Designing a minibinder against a TetR family regulator

The target was a TetR family transcriptional regulator from Actinomycetes. Its sequence, possibly just one domain of the protein, was: MREDTRTRIQEIALRLFTEQGYEATSLREIAEELGVTKAALYYHFKTKDDIVASLVEQRLTELDELLEWVRSRPRSPETRRELVERYADNIRATRHLGIARFLERNQTALRDHPTLIKIRERMMQLTSEISEPGAPPAERISHSLALFALHAGKWLMKEGELSEEEIHKASLEVAYRLLER

The binder began as this 64-residue miniprotein: SYFYFPIQNILDFINKILKELEEKLKEAEKSGDDEKIKKIKKEIKEVKEAKKVLEKLKKIAANQ

Structure prediction before any mutation:
Amino acid sequence: MREDTRTRIQEIALRLFTEQGYEATSLREIAEELGVTKAALYYHFKTKDDIVASLVEQRLTELDELLEWVRSRPRSPETRRELVERYADNIRATRHLGIARFLERNQTALRDHPTLIKIRERMMQLTSEISEPGAPPAERISHSLALFALHAGKWLMKEGELSEEEIHKASLEVAYRLLER
Amino acid sequence: SYFYFPIQNILDFINKILKELEEKLKEAEKSGDDEKIKKIKKEIKEVKEAKKVLEKLKKIAANQ
Repeated sequence: MREDTRTRIQEIALRLFTEQGYEATSLREIAEELGVTKAALYYHFKTKDDIVASLVEQRLTELDELLEWVRSRPRSPETRRELVERYADNIRATRHLGIARFLERNQTALRDHPTLIKIRERMMQLTSEISEPGAPPAERISHSLALFALHAGKWLMKEGELSEEEIHKASLEVAYRLLER
Repeated sequence: SYFYFPIQNILDFINKILKELEEKLKEAEKSGDDEKIKKIKKEIKEVKEAKKVLEKLKKIAANQ
């Protein structure tokens, strides 16, 4: 019951945040839409920021684990390739397409959100770990674009035109080529 | 969609590279190493061109 209510709050909040804006949505509106009291909602989440944190916490955890892993490895072409593969698997495993759309549409309102700041910091650190220290700027940019290519696959294909597996495979191929430059 | 968030991460990384190159340029100017100065200025120009392309992509993604 409480896990079901918590998940329902997250789903309603995500929809309202995406449709009418993060700033324009109140906890009271979420409770009303769900059919619960404000007190029942408050039991699960104290603020809108807490709801957002809960929606993206898995992403932050995945990035922290990936950073720990890459830092435990020698800086090498083999490590860069495996990093890209692990990152691609993380993106593919996510069921949070709606979360991605929410974040994209609310970037300005969420710029100072503590958990999203951490996610951006982790992304910057991960990008810095790909290249060898002192690598030429063009090589560092090419390697950073390998991570970007993994995100772009879904955007570049029409819905239903390619399977998830086909998009994953194509995106990895592009990423590998960017690592070779 | 998902596309926009990674573009900003790359732009932030590019700005980090530009900051590093600007510092290296200051050092090369102090030493008077003309070949290094030319190389660094060329690298800065190339990185700035890449930045312009990504800024345009960011605008396109934001309008979807």

The site lay across several target helices, taking in the stretches from A100 to Q107, M123 to S128 and P137 to W155. Every structure and every effect on binding described here came from computation, not experiment. At each step, a script made one or more swaps in the best design so far.

The first step was F3N, in the binder's first helix. Carrying it, the modelled complex appeared about as stable as the starting one. Neither the phenylalanine version nor the smaller, polar asparagine version could be placed reliably on the target, so there were no contacts to compare. The starting design stayed.

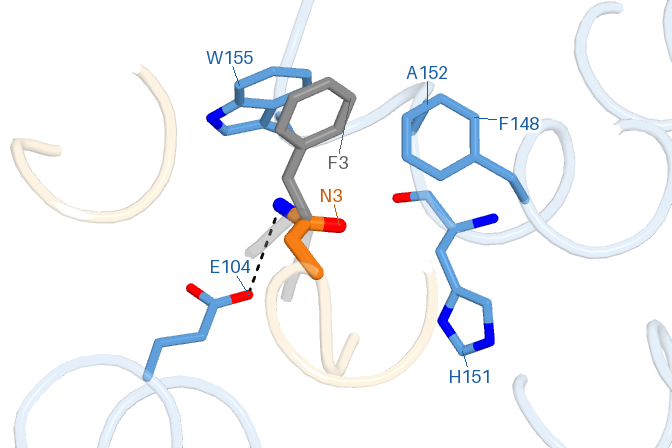
F3N near target E104, F148, H151, A152 and W155, with the old side chain in gray, the new one in orange and the target's residues in blue. Throughout, dashed lines are the polar contacts of just the one model drawn; a bond that most other predictions lack is treated as absent in the text.

Next came F3L, for which the model predicted improved binding. The binder now had a credible position, with L3 resting against target H151, A152 and W155. A flexible, medium-sized hydrophobic side chain seemed to suit that patch better than a rigid ring or a polar amide. The swap was kept.

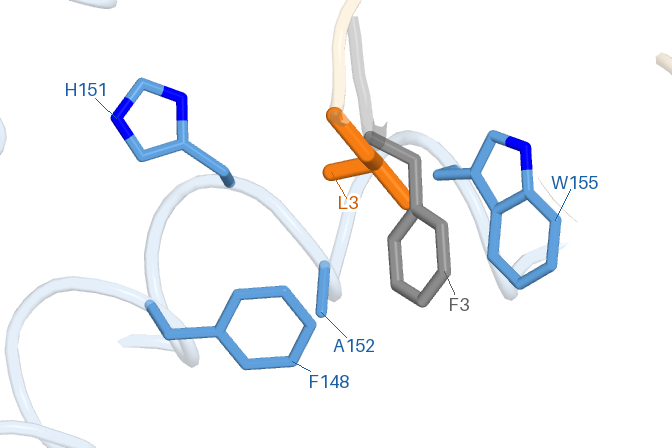
F3L beside target F148, H151, A152 and W155.

P6R, also in the first helix, was predicted to be strongly unfavorable. The binder's proline had lain against the rings of target F148 and H151. With a long, charged arginine there, the binder no longer had a dependable placement, which suggested that the spot suited something compact and nonpolar. Proline stayed.

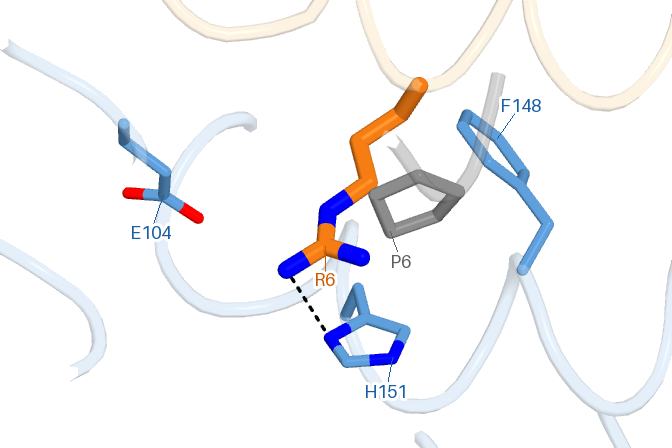
P6R near target E104, F148 and H151.

With I10Q, a turn further along, the computed complex appeared far more stable than the best design so far. Isoleucine had touched target S144, L145 and F148. Glutamine preserved that packing and added hydrogen bonds to the side chain and backbone of S144. The likely lesson was that a polar group amid greasy neighbors benefits from a partner, which an amide can supply and a hydrocarbon cannot. Q10 was carried forward.

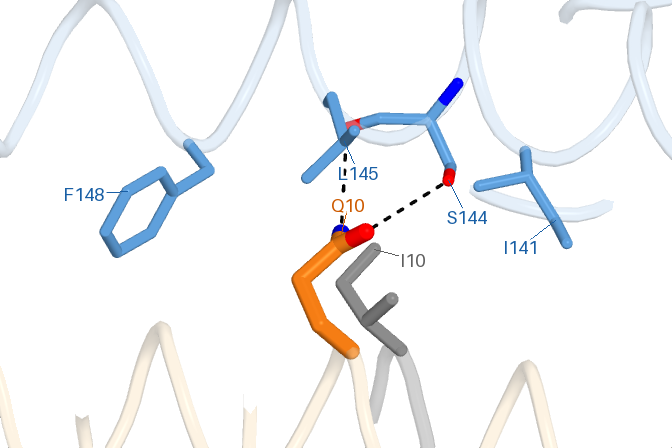
I10Q among target I141, S144, L145 and F148.

P6R was then tried on this new background, and the model predicted severely impaired binding. Arginine still met target F148 and H151, and added a hydrogen bond to H151 and a salt bridge to target E104. But although binder Y2 gained contact with E104, binder S1 and Y4 lost their hold on it, and Y4 lost its hydrogen bond to target Q107. The new bonds apparently did not repay the disruption around them, and the swap was dropped.

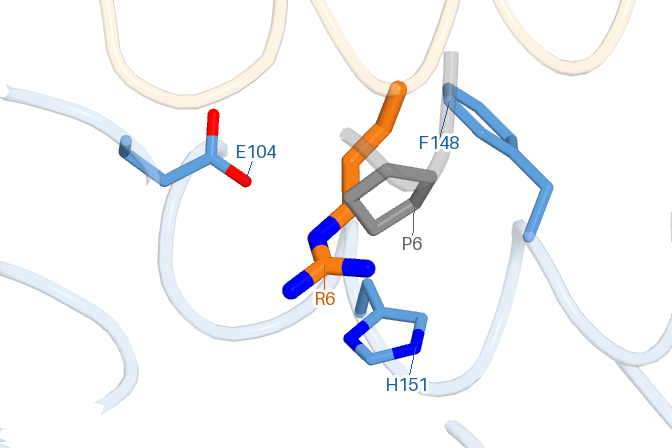
P6R with target E104, F148 and H151.

D12E, in the first helix, had essentially no predicted effect. Aspartate had leaned on target M124, whereas glutamate, with the same charge and one more carbon, only grazed it. Elsewhere, binder L57 picked up contact with target W155. These small shifts may have offset each other, and D12 remained.

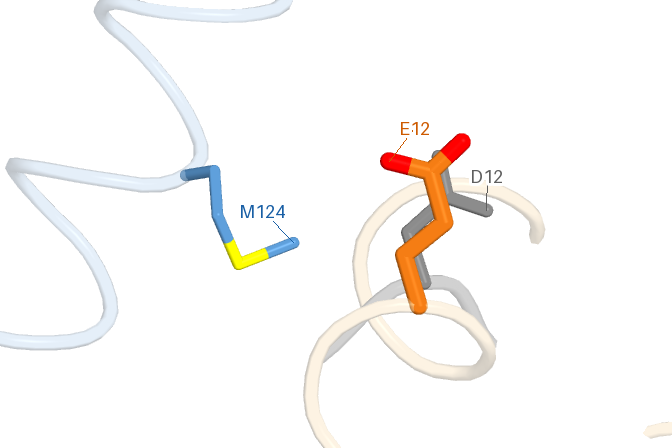
D12E next to target M124.

Carrying S1Y, in the loop at the binder's N terminus, the modelled complex appeared less stable. The serine's backbone had hydrogen-bonded to target E104; tyrosine gave that up and lay against target W155. Binder Y2 reached target A100, and the backbone of binder Y4 bonded to E104, but this rearrangement seemed a poorer fit overall. Serine was retained.

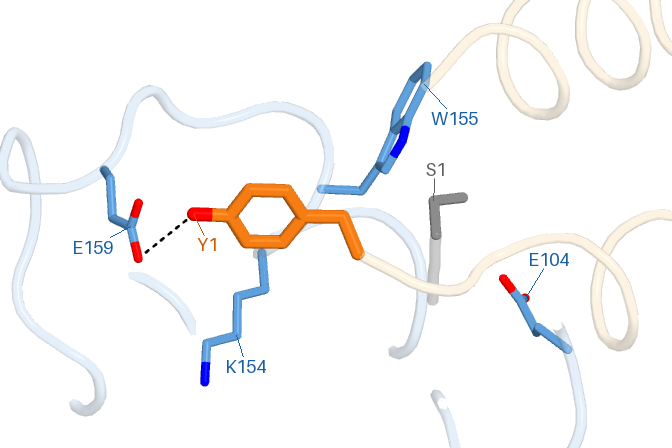
S1Y near target E104, K154, W155 and E159.

For L3F, which restored the original residue, the model predicted weaker binding. Phenylalanine covered target H151, A152 and W155, as leucine had, and reached F148 too, yet binder Y4 lost its hydrogen bond to target Q107. Perhaps the bulkier ring nudged its neighbor out of position. Leucine stayed.

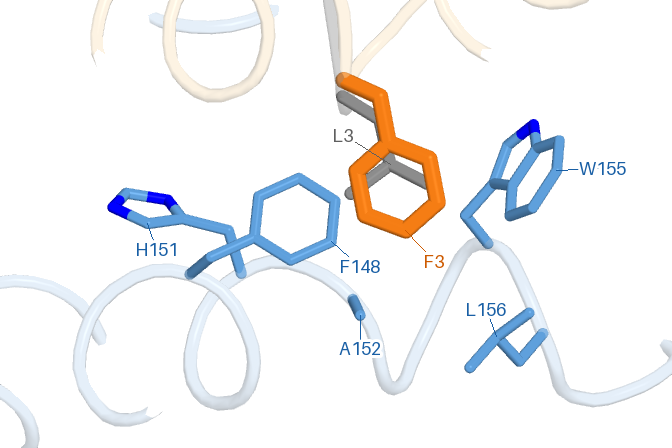
L3F among target F148, H151, A152, W155 and L156.

L3Y, at the same position, was computed to be highly unfavorable. Tyrosine kept leucine's packing partners and hydrogen-bonded to the backbone of target K154 and W155. Along the binder, however, Y4 lost its bond to target Q107, F5 its contact with target E104, and Q10 its bond to the backbone of target S144. Accommodating a ring here again appeared to disturb the helix's fit, and the swap was discarded.

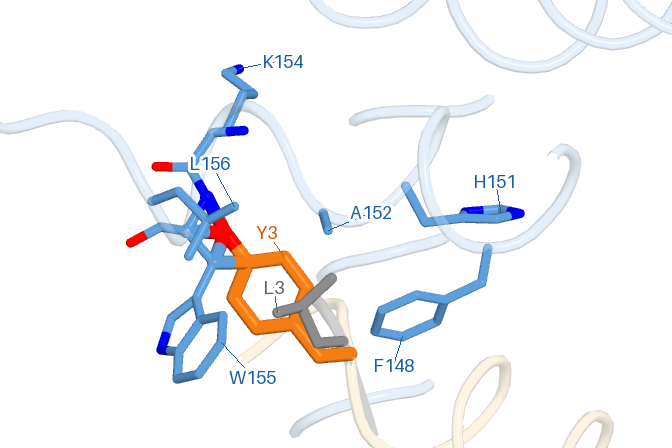
L3Y among target F148, H151, A152, K154, W155 and L156.

The next step combined P6R, I7T and N9L in the first helix, and the modelled complex appeared far less stable. R6 kept proline's contacts and bonded to target H151, but sat near the like charge of target R59. T7 only brushed target F148, where isoleucine had packed. L9 traded asparagine's contact with target M123 and hydrogen bond to T127 for contact with target R120. Binder Y2 gained a bond to H151, while binder L3 left that residue and Y4 lost its interactions with target E104 and Q107. The blame could not be apportioned from this step, and none of the swaps was kept.

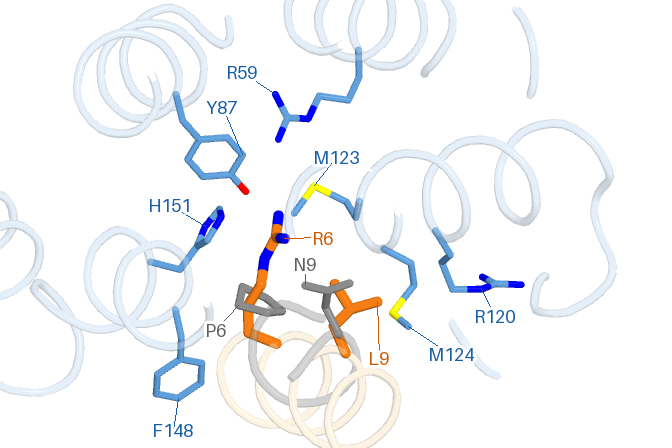
P6R and N9L with target R59, R120, M123, F148 and H151.

For N9L alone, the model predicted greatly impaired binding. Leucine still touched target M123 but could not hydrogen-bond to T127, and binder F5 came away from target E104. Since leucine and asparagine are similar in size, the missing amide was the likeliest cause. N9 stayed.

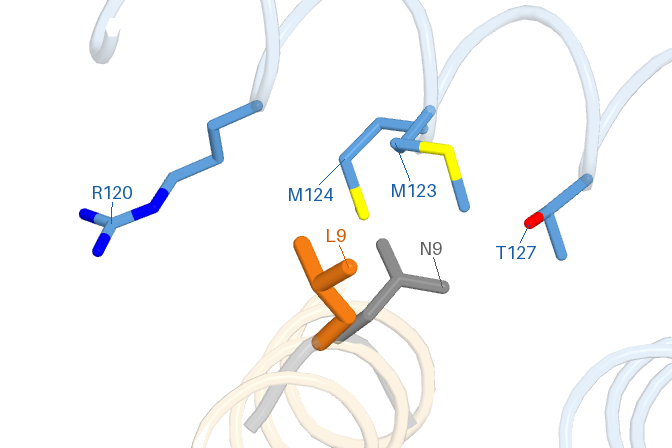
N9L beside target R120, M123, M124 and T127.

E43K, a charge reversal in the binder's second helix, was predicted to be unfavorable. Glutamate had rested on target P137, while lysine made no lasting contact with the target. Either the lost packing or the changed charge could have mattered, and the contacts did not settle which. Glutamate was retained.

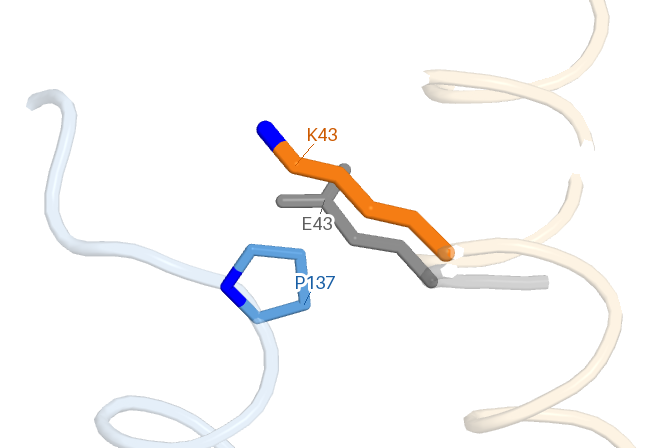
E43K near target P137.

Carrying L3I, F5K and F13S together, the computed complex appeared much less stable, and the binder could not be placed with confidence. In the first helix, L3 had covered target H151, A152 and W155, F5 had met target L103 and E104, and F13 had spanned target M124, T127, S128, R140 and S144. Reshaping one hydrophobic side chain and making the others polar probably removed too much packing, though no single swap was isolated. All were dropped.

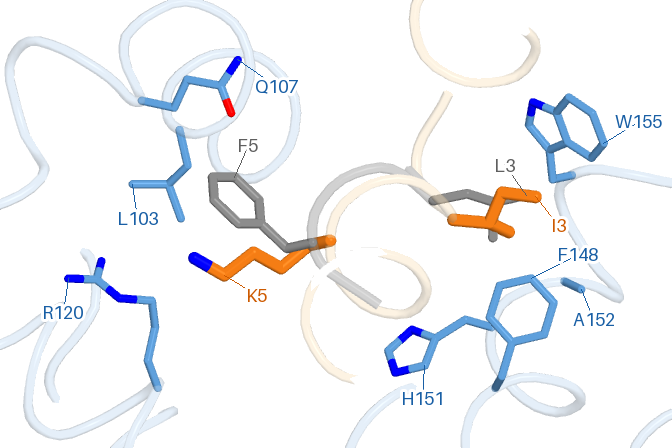
L3I and F5K, laid onto the earlier design's pose, near target L103, Q107, F148, H151 and W155.

For Y2L, F13Y and A61V together, the model predicted stronger binding. In the opening loop, Y2 had touched target L97; L2 instead met target A100 and R101, and its backbone bonded to E104. Y13 kept all of phenylalanine's packing and added a hydrogen bond to target R140, as a ring tipped with a hydroxyl can. In the second helix, A61 had only skimmed target E104, whereas the larger V61 settled against target W155. Binder I17 lost contact with target I141. Any of the swaps might have contributed, and all were carried forward.

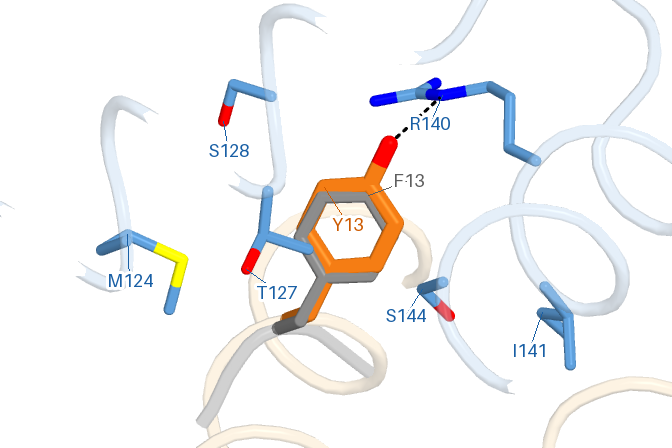
F13Y among target M124, T127, S128, R140, I141 and S144.

The combination of Y4Q, Y13S and L57I was predicted to be very unfavorable, leaving the binder's position uncertain. Beforehand, binder Y4 had packed against and bonded to target Q107, Y13 had covered its broad patch, and L57, in the second helix, had touched target F148. Both steps that put serine at position 13 thus lost a reliable placement, hinting that the ring mattered, but other swaps came with it each time. The set was discarded.

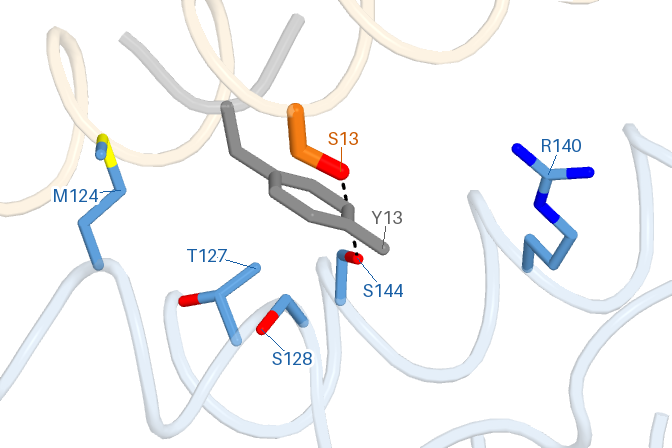
Y13S among target M124, T127, S128, R140 and S144.

With P6R applied to the updated design, the modelled complex appeared far less stable. Arginine again kept proline's contacts with target F148 and H151 and bonded to H151. Binder L2 shifted its packing from target A100 to E104, while binder S1 and Y4 lost their hydrogen bonds to target E104 and Q107, respectively. The long side chain seemed once more to unsettle the binder's N-terminal end, so proline stayed.

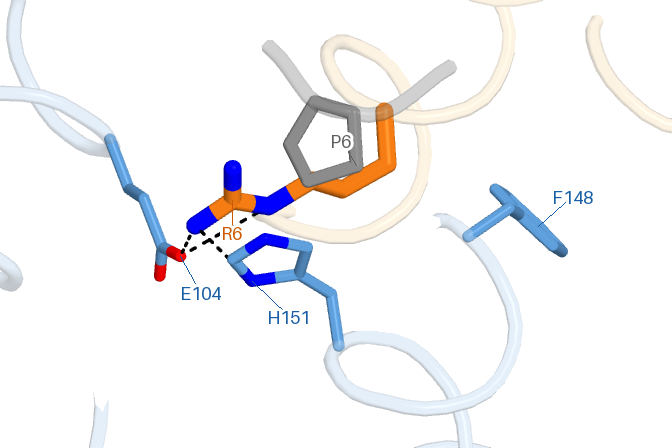
P6R alongside target E104, F148 and H151.

L54M, in the second helix, was predicted to be favorable. Leucine had made no consistent contact with the target, but methionine reached target F148, while binder L3 gave up a contact with that ring. The longer, unbranched side chain probably bridged a gap that leucine could not, and sulfur generally sits well against aromatic rings. The swap was kept.

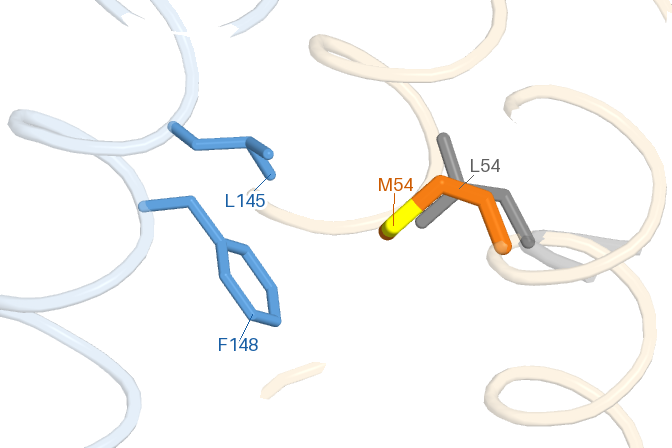
L54M near target L145 and F148.

That design was the best overall, carrying Y2L, F3L, I10Q, F13Y, L54M and A61V. It was predicted to bind far better than the starting design, through a confidently modelled interface. Its sequence was: SLLYFPIQNQLDYINKILKELEEKLKEAEKSGDDEKIKKIKKEIKEVKEAKKVMEKLKKIVANQ

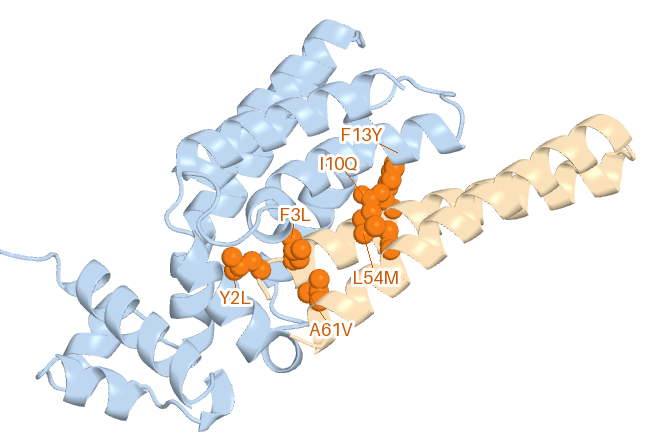
The whole final complex, with the target in pale blue, the binder in pale orange and the side chains that differ from the start as orange spheres.

So what did this target want from a binder? The predictions favored an interface carried mainly by the first helix, with nonpolar and polar side chains each in their place. They favored leucine at binder position 3, against target H151, A152 and W155, and compact proline at 6, against target F148 and H151. They favored amides at 9 and 10, hydrogen-bonding to target T127 and S144. Tyrosines at 4 and 13 paired packing with hydrogen bonds to target Q107 and R140, although neither position was tested alone. The binder's opening backbone held target E104, and the second helix lent support through methionine at 54 on target F148 and glutamate at 43 on target P137.

The predictions disfavored aromatic rings at binder position 3, tyrosine at 1, arginine at 6, leucine at 9, lysine at 43 and, less certainly, serine at 13. Above all, they favored new contacts that left the existing hydrogen bonds intact: every variant that lost the bond between binder Y4 and target Q107 was predicted to bind less well, whatever else it gained.